A phenylalanine on one of the target's helices sat in the middle of this binding site, with lysines and arginines arranged around it. The target was a DUF5615 family PIN-like protein from the Patescibacteria group, possibly a single domain of it, and its partner was an 83-residue minibinder. Every structure and binding effect here was computed rather than measured, and may be mistaken.

The target's sequence was: MKFLFDENIGWRVVEFFKMQDYDIKSALDELRGESDKKILKIAYQEKRIIVTLDKDFCSFIFKDFIHCHGVILLRLSNESQENIINALKNVLENTGDELHGSFLVVNDDNVRIRKI

The binder started as: QSFTKEEKEAADYSFDFGMYLYPEDGKIYLSYLLEGEGLQKIELTREDLEQFLKIWREFKEDSDIAERAFDELTRKLAAEKAQ

Modelled complex:
Amino acid sequence: MKFLFDENIGWRVVEFFKMQDYDIKSALDELRGESDKKILKIAYQEKRIIVTLDKDFCSFIFKDFIHCHGVILLRLSNESQENIINALKNVLENTGDELHGSFLVVNDDNVRIRKI
Amino acid sequence: QSFTKEEKEAADYSFDFGMYLYPEDGKIYLSYLLEGEGLQKIELTREDLEQFLKIWREFKEDSDIAERAFDELTRKLAAEKAQ
Repeated sequence: MKFLFDENIGWRVVEFFKMQDYDIKSALDELRGESDKKILKIAYQEKRIIVTLDKDFCSFIFKDFIHCHGVILLRLSNESQENIINALKNVLENTGDELHGSFLVVNDDNVRIRKI
Repeated sequence: QSFTKEEKEAADYSFDFGMYLYPEDGKIYLSYLLEGEGLQKIELTREDLEQFLKIWREFKEDSDIAERAFDELTRKLAAEKAQ
């Protein structure tokens, strides 16, 4: 399963999941300065699930109907890299194949899943 | 026409439920995910928007109740537009 982490996800989070053998493309590291539409196109072409903190990034999907293989939107009250790691670990352990073709909203208290 | 502060806060909240409430070209739209159908987009009347805001005001402290109320509203709106 392949992922694209948006520019707001810090290097420690990226490093942690790469060390867990996840296939991650980091927009912060690899796509700096690219438009949000270009990043979405690359994620779709490479079959990557998008992980983002930025609801405005998601507006391209909802408003412009841009195709994606899945989205994990993190809406956490504490955006420390440690808390992001813990939230993502929980999602990846508990959701599995349902991530494909789904829009997930990860709050402090719950995970909401809707099919795209 | 721009959103009031309350409308902006409700729009931000809509992302929690796979919805995107936004103004465009003098109209108000709601995009939402419908199981089995993918993304849907409907234009809201001011009356529809007020119903959305009532749900947000009443249920923003209980996201499970809010989710069911929003799902019912979107299903109703989708049915009305199909006629």

That central phenylalanine was the target's F62. In the starting model, the binder's F15, Y20, S31, L33 and L39 gathered around it, while acidic residues on the binder's first and third helices faced the target's K55, R75, R112 and R114. Each step edited the best design so far, which I'll call the reference, and was compared with it.

We began in the binder's third helix, with D to G at position 64 and D to Y at position 71, and the design ranked far lower. D64 had formed a salt bridge with the target's R112, and D71 with R114. The variant could not be placed reliably on the target. Both edits removed negative charge, and glycine also tends to loosen a helix, but their effects could not be separated.

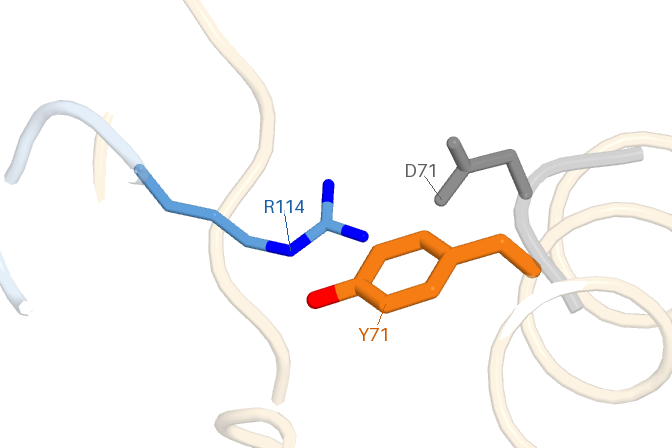
D to Y at binder position 71 beside target R114, with the old side chain gray, the new one orange and target residues blue. The close-ups each come from a single predicted structure, whose polar contacts are dashed; a bond that most other predictions lack is treated as absent in the text.

Next came D to F at position 16 and E to A at position 67, which gave a poorer predicted binder. In the first helix, position 16 traded a salt bridge with the target's R75 for packing on V105. In the third, alanine only grazed R112, where glutamate had paired with R112 and R114. The binder's D12 also lost its backbone hydrogen bond to R75. Added nonpolar contact apparently did not repay the lost polar interactions.

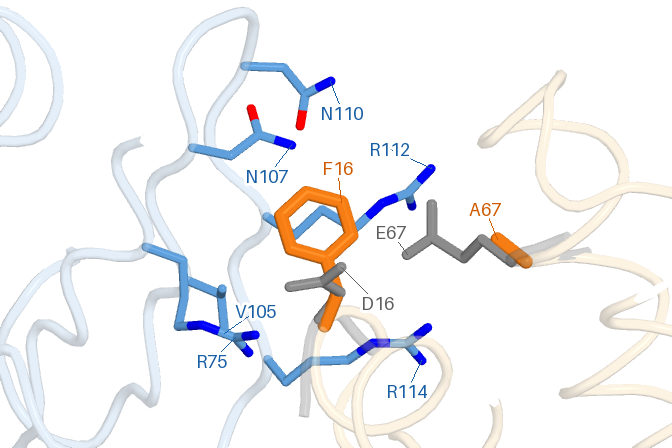
D to F at position 16 and E to A at position 67, with target R75, V105, R112 and R114.

F to E at position 17, together with L to V at position 33, was predicted to impair binding severely. F17, in the first helix, had rested against the target's R112 and made a backbone hydrogen bond to R114. L33, in a loop, had nestled among the target's F62, F103, R114 and I116. No dependable complex emerged. Valine might have been too short for that space, though the edit at 17 could also have been responsible.

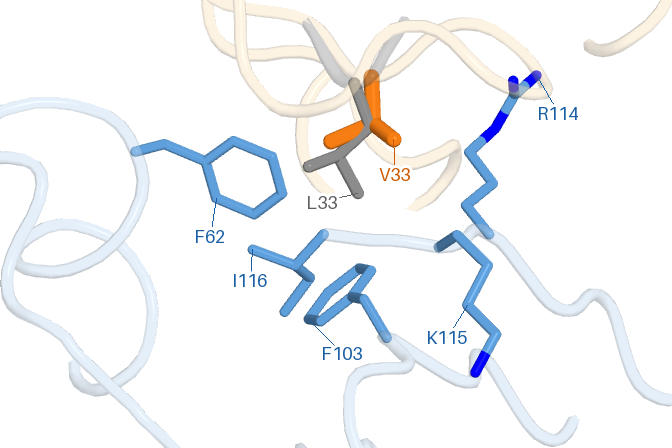
L to V at position 33, among target F62, F103, R114 and I116.

With F to R at position 15 and F to G at position 17, the design ranked much lower. F15, also in the first helix, had lain against the target's K55, F62 and L73. Here both rings were gone, a positive charge had been introduced near a lysine, and the binding arrangement was uncertain. Lost packing, repulsion and a weakened helix were all possible causes.

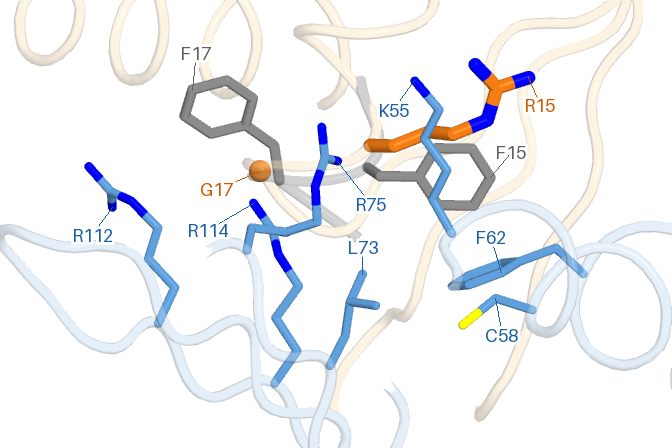
F to R at position 15 and F to G at position 17, with target K55, F62, L73, R112 and R114.

E to Q at position 67 left predicted binding about the same. Glutamine has nearly the shape of glutamate without its charge, and a hydrogen bond to the target's R112 replaced the salt bridges to R112 and R114. Perhaps the binder's D64 and D71 already supplied enough charge there. The reference kept its glutamate.

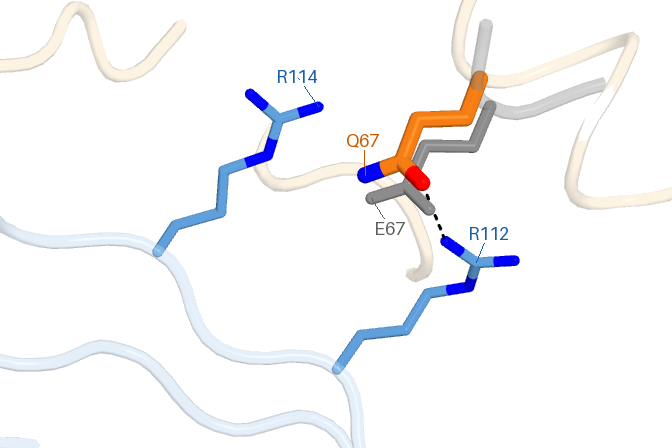
E to Q at position 67, facing target R112 and R114.

Then F to E at position 17 was tried alone, and it made a far poorer predicted binder. The ring that had lain on the target's R112 was gone, and the model found no convincing placement. An acid might seem a natural partner for arginine, but arginine also offers a flat face and a carbon chain for packing. This edit was damaging enough by itself that the earlier pairing told us little about valine at 33.

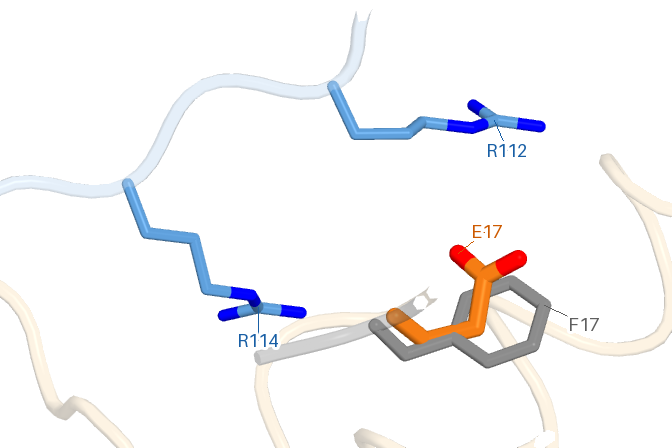
F to E at position 17, next to target R112 and R114.

F to E at position 15 ranked lower. The glutamate did form a salt bridge with the target's K55, but phenylalanine's packing on K55, F62 and L73 disappeared. Nearby, the binder's D12 lost its packing on K55 and its backbone hydrogen bond to R75. I would infer that a charged group sat poorly on this partly nonpolar surface, even with a partner available.

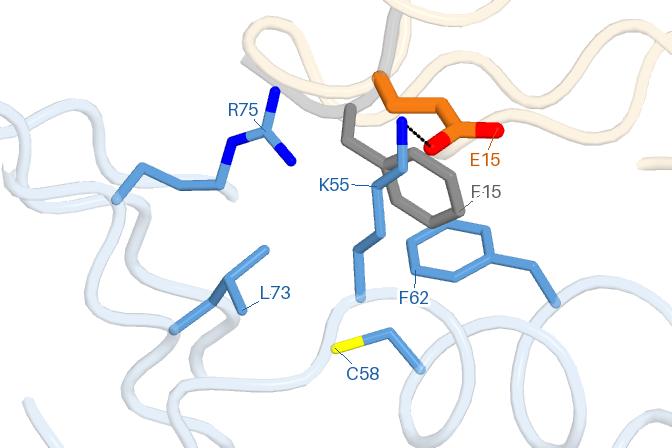
F to E at position 15, near target K55, F62 and L73.

The following step, F to D at position 17, was predicted to impair binding, though less than glutamate had. Aspartate kept the backbone hydrogen bond to the target's R114 and formed a salt bridge with R112 in place of the ring's packing. Both acids therefore pointed to a preference for the ring. The contacts did not reveal why the shorter acid was better tolerated.

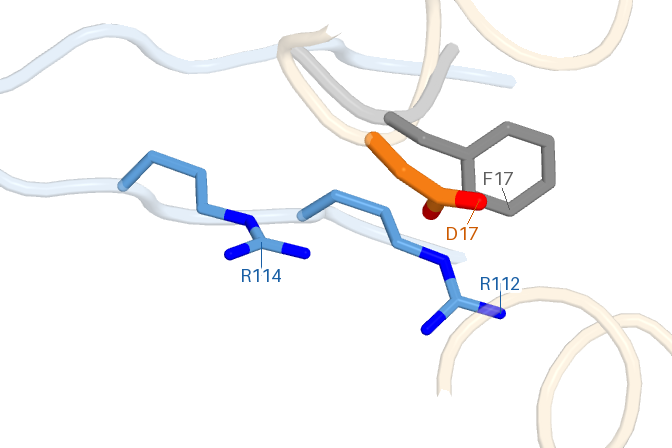
F to D at position 17, with target R112 and R114.

F to D at position 15, combined with G to Y at position 38, ranked far below the reference. The first edit removed the ring from the target's K55, F62 and L73. The second put a bulky side chain into a binder loop where glycine had only brushed the target's I116. With no trustworthy model of the complex, both a misplaced charge and a crowded loop remained plausible.

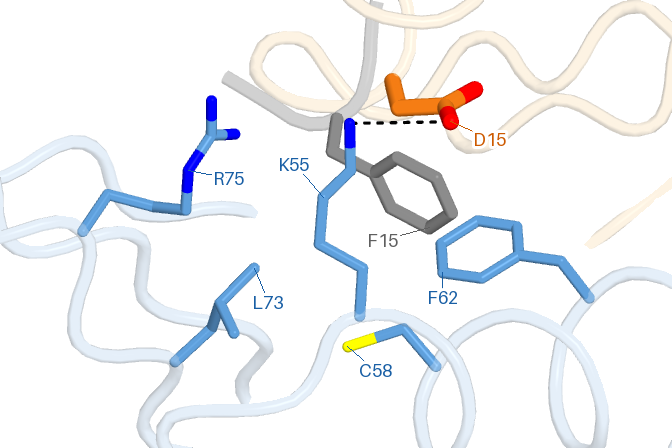
F to D at position 15, beside target K55, F62 and L73.

D to M at position 16 and Y to H at position 22 produced a much poorer predicted binder. D16 had paired with the target's R75, and Y22, on the binder's first strand, had leaned on K63. Methionine could not supply the charge, and histidine offered a smaller, more polar ring. The variant had no well-defined position on the target, and neither edit could be singled out. The starting design was still the reference.

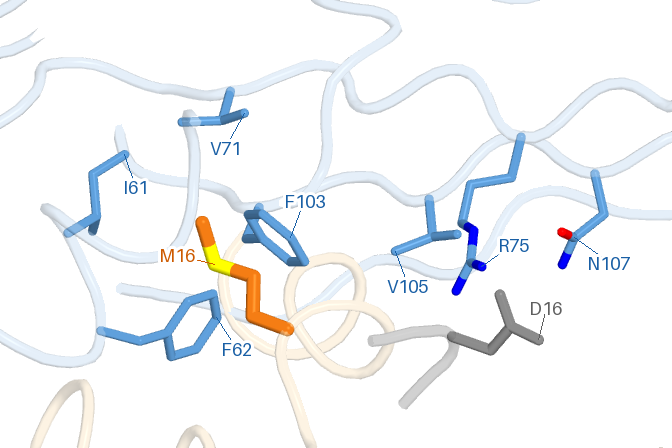
D to M at position 16, with the variant laid onto the earlier design's pose, near target R75, V105 and N107.

S to M at position 31 made no real difference to the ranking. On the second strand, serine had touched the target's F62 and hydrogen-bonded to its backbone. Methionine gave up that bond but packed on both F62 and F65, while the binder's K41 lost contact with F65. The gains and losses seemed to cancel, and serine stayed.

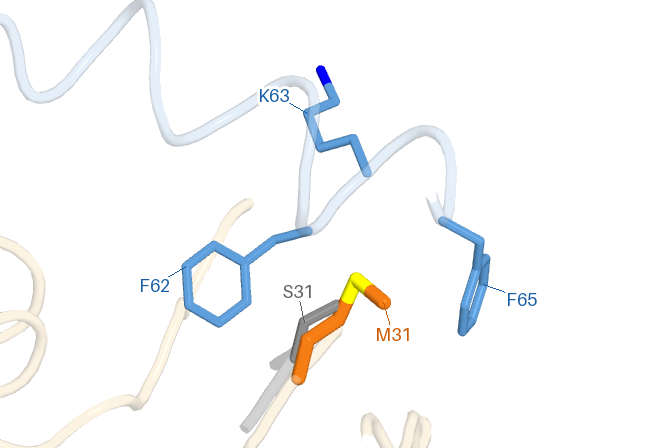
S to M at position 31, with target F62, K63 and F65.

Y to W at position 20 and Y to W at position 22, both on the first strand, were predicted to improve binding greatly. W20 kept tyrosine's contacts with the target's S59, F62 and K63 and extended to K55, while W22 still lay on K63. Elsewhere, the binder's L33 gained a backbone hydrogen bond to R114, and F15 reached C58 and F103, although F15 had also done that in variants that ranked no higher. The broader rings probably covered the target helix and its lysine chains more fully. The credit belonged to the pair, and this design became the reference.

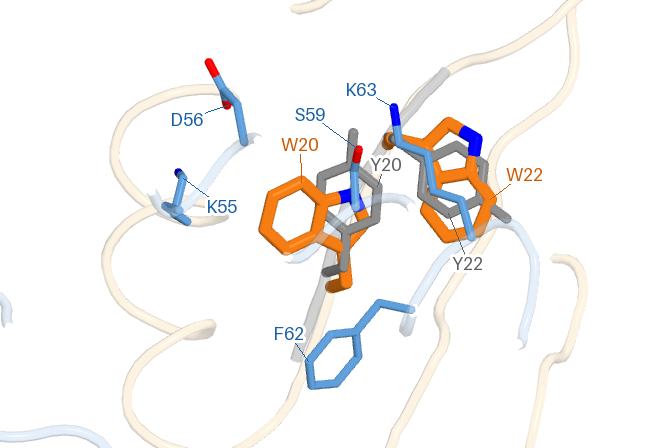
Y to W at positions 20 and 22, against target K55, S59, F62 and K63.

On that background, Y to F at position 29 with Q to S at position 40 ranked higher. Position 29, on the second strand, had no consistent contact with the target before or after. Position 40, on the third, only skimmed the target's F65 in either form. The contacts did not explain the gain. Both edits went into the new reference.

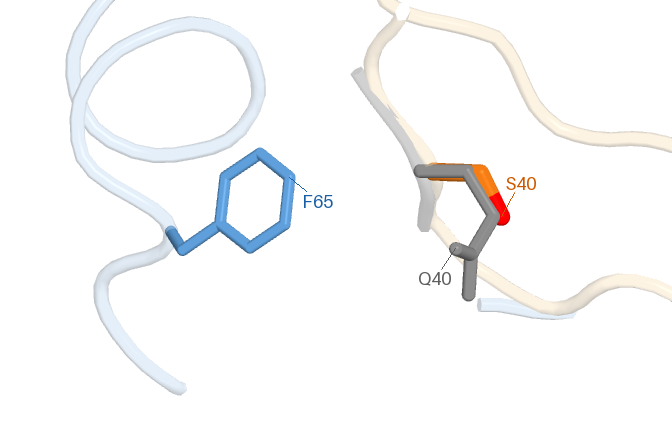
Q to S at position 40, near target F65.

D to E at position 12 and L to F at position 39 gave a far poorer predicted binder. In the first helix, the longer acid kept the salt bridges to the target's K55 and R75 but lost the backbone hydrogen bond to R75. In the loop, F39 added I116 to leucine's contacts with I61, F62 and F65. The binder's D16 also lost a hydrogen bond that it made in the reference to the target's N107. Either larger side chain might have disturbed the fit.

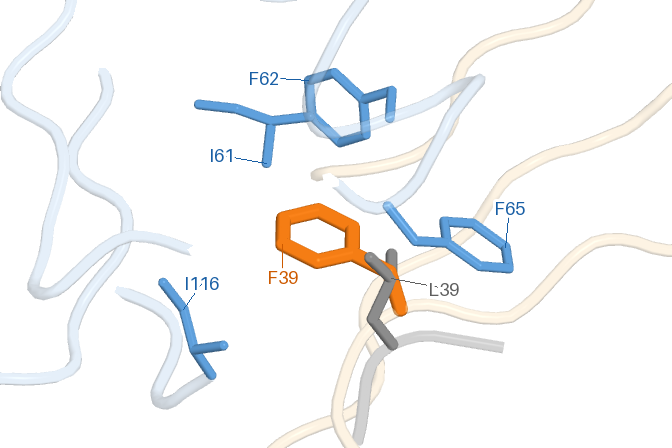
L to F at position 39, among target I61, F62, F65 and I116.

When D to E at position 16 was paired with E to L at position 67, the ranking dropped sharply. D16 had been engaging the target's R75, V105 and N107, and E67 had paired with R112 and R114. The new design did not settle into a credible complex. A longer acid may have fitted badly at 16, or leucine, unable to hydrogen-bond through its side chain as glutamine could, may have suited the arginines poorly.

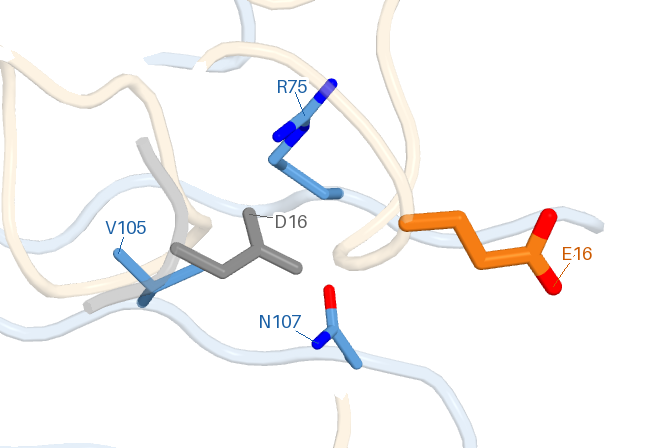
D to E at position 16, with the variant laid onto the earlier design's pose, beside target R75, V105 and N107.

D to E at position 12, this time with S to T at position 31, was predicted to impair binding heavily. Threonine retained the hydrogen bond to the backbone of the target's F62 and added contact with F65. E12 packed on K55 and kept its salt bridges, but again lacked the backbone hydrogen bond to R75. That recurring loss cast suspicion on the longer acid, although it was never tested alone.

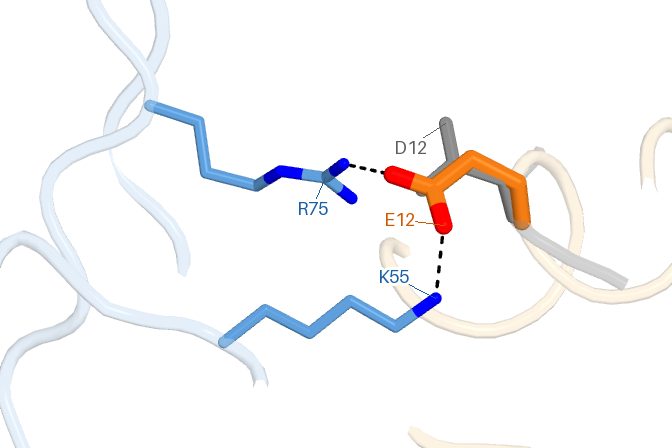
D to E at position 12, with target K55 and R75.

F to V at position 15 yielded a better predicted binder. Phenylalanine had touched the target's K55, C58, F62, L73 and F103, whereas valine packed only on K55 and R75. The binder's W20, meanwhile, gained packing on F103 and gave up packing on K55, S59 and K63. A smaller nonpolar residue may have let the tryptophan settle into space the old ring had occupied, without introducing a charge as the earlier replacements had. Those had been made with tyrosine at 20, so valine's benefit might depend on its neighbor. The reference now carried V15.

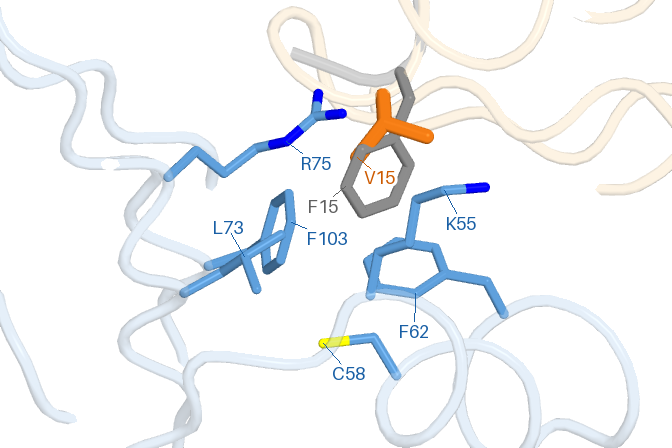
F to V at position 15, with target K55, C58, F62, L73, R75 and F103.

S to M at position 40 and K to Q at position 41 ranked about level with the reference. On the third strand, M40 remained at the fringe of the target's F65. Q41 kept lysine's packing on F65 and added a hydrogen bond to the backbone of K63, while the binder's D16 lost its bond to N107. This edge seemed tolerant, and neither edit was kept.

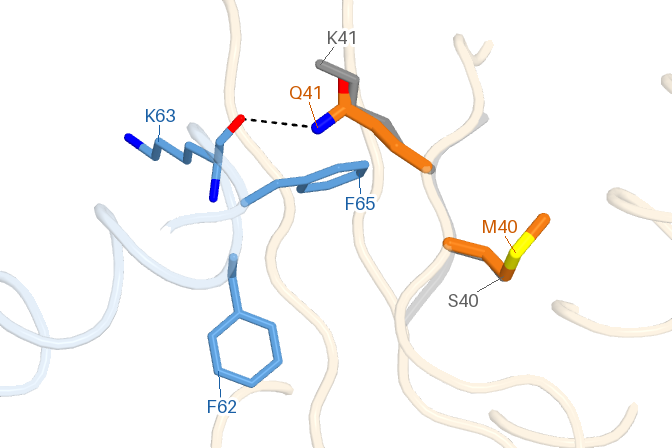
S to M at position 40 and K to Q at position 41, near target F62, K63 and F65.

The best design overall therefore carried V15, W20, W22, F29 and S40. It ranked far higher than the start, with a confidently predicted interface.

Its sequence was: QSFTKEEKEAADYSVDFGMWLWPEDGKIFLSYLLEGEGLSKIELTREDLEQFLKIWREFKEDSDIAERAFDELTRKLAAEKAQ

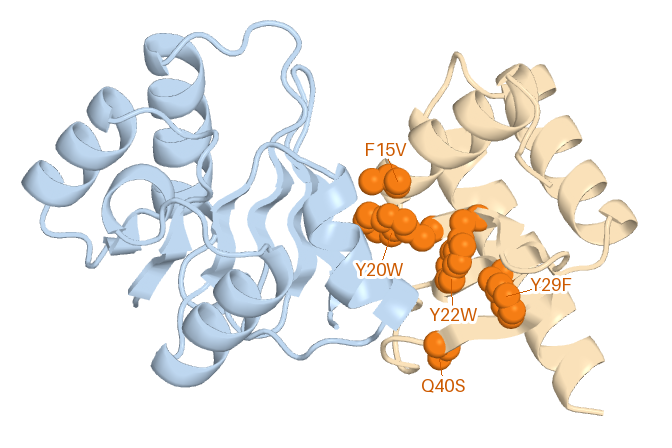
The final complex, with the target pale blue, the binder pale orange and side chains that differ from the start as orange spheres.

So what did this target want? The predictions favored nonpolar cover around its F62. That meant tryptophans at binder positions 20 and 22, the first against C58, F62 and F103 and the second on K63, with a small nonpolar valine at 15 beside them. Leucines at 33 and 39 completed the cover, though neither was tested alone. At 17, the predictions favored phenylalanine against the target's R112.

Around that core, they favored keeping short aspartates at binder positions 12 and 16 for the target's K55 and R75, and acids at 64 and 71 for R112 and R114, all on evidence from paired edits. Position 67 tolerated glutamine, and 31, 40 and 41 allowed some variation. What the predictions discouraged was placing an acid at 15 or 17 merely because a positive charge lay nearby, and combinations that lengthened or removed the aspartates facing the target's lysine and arginines.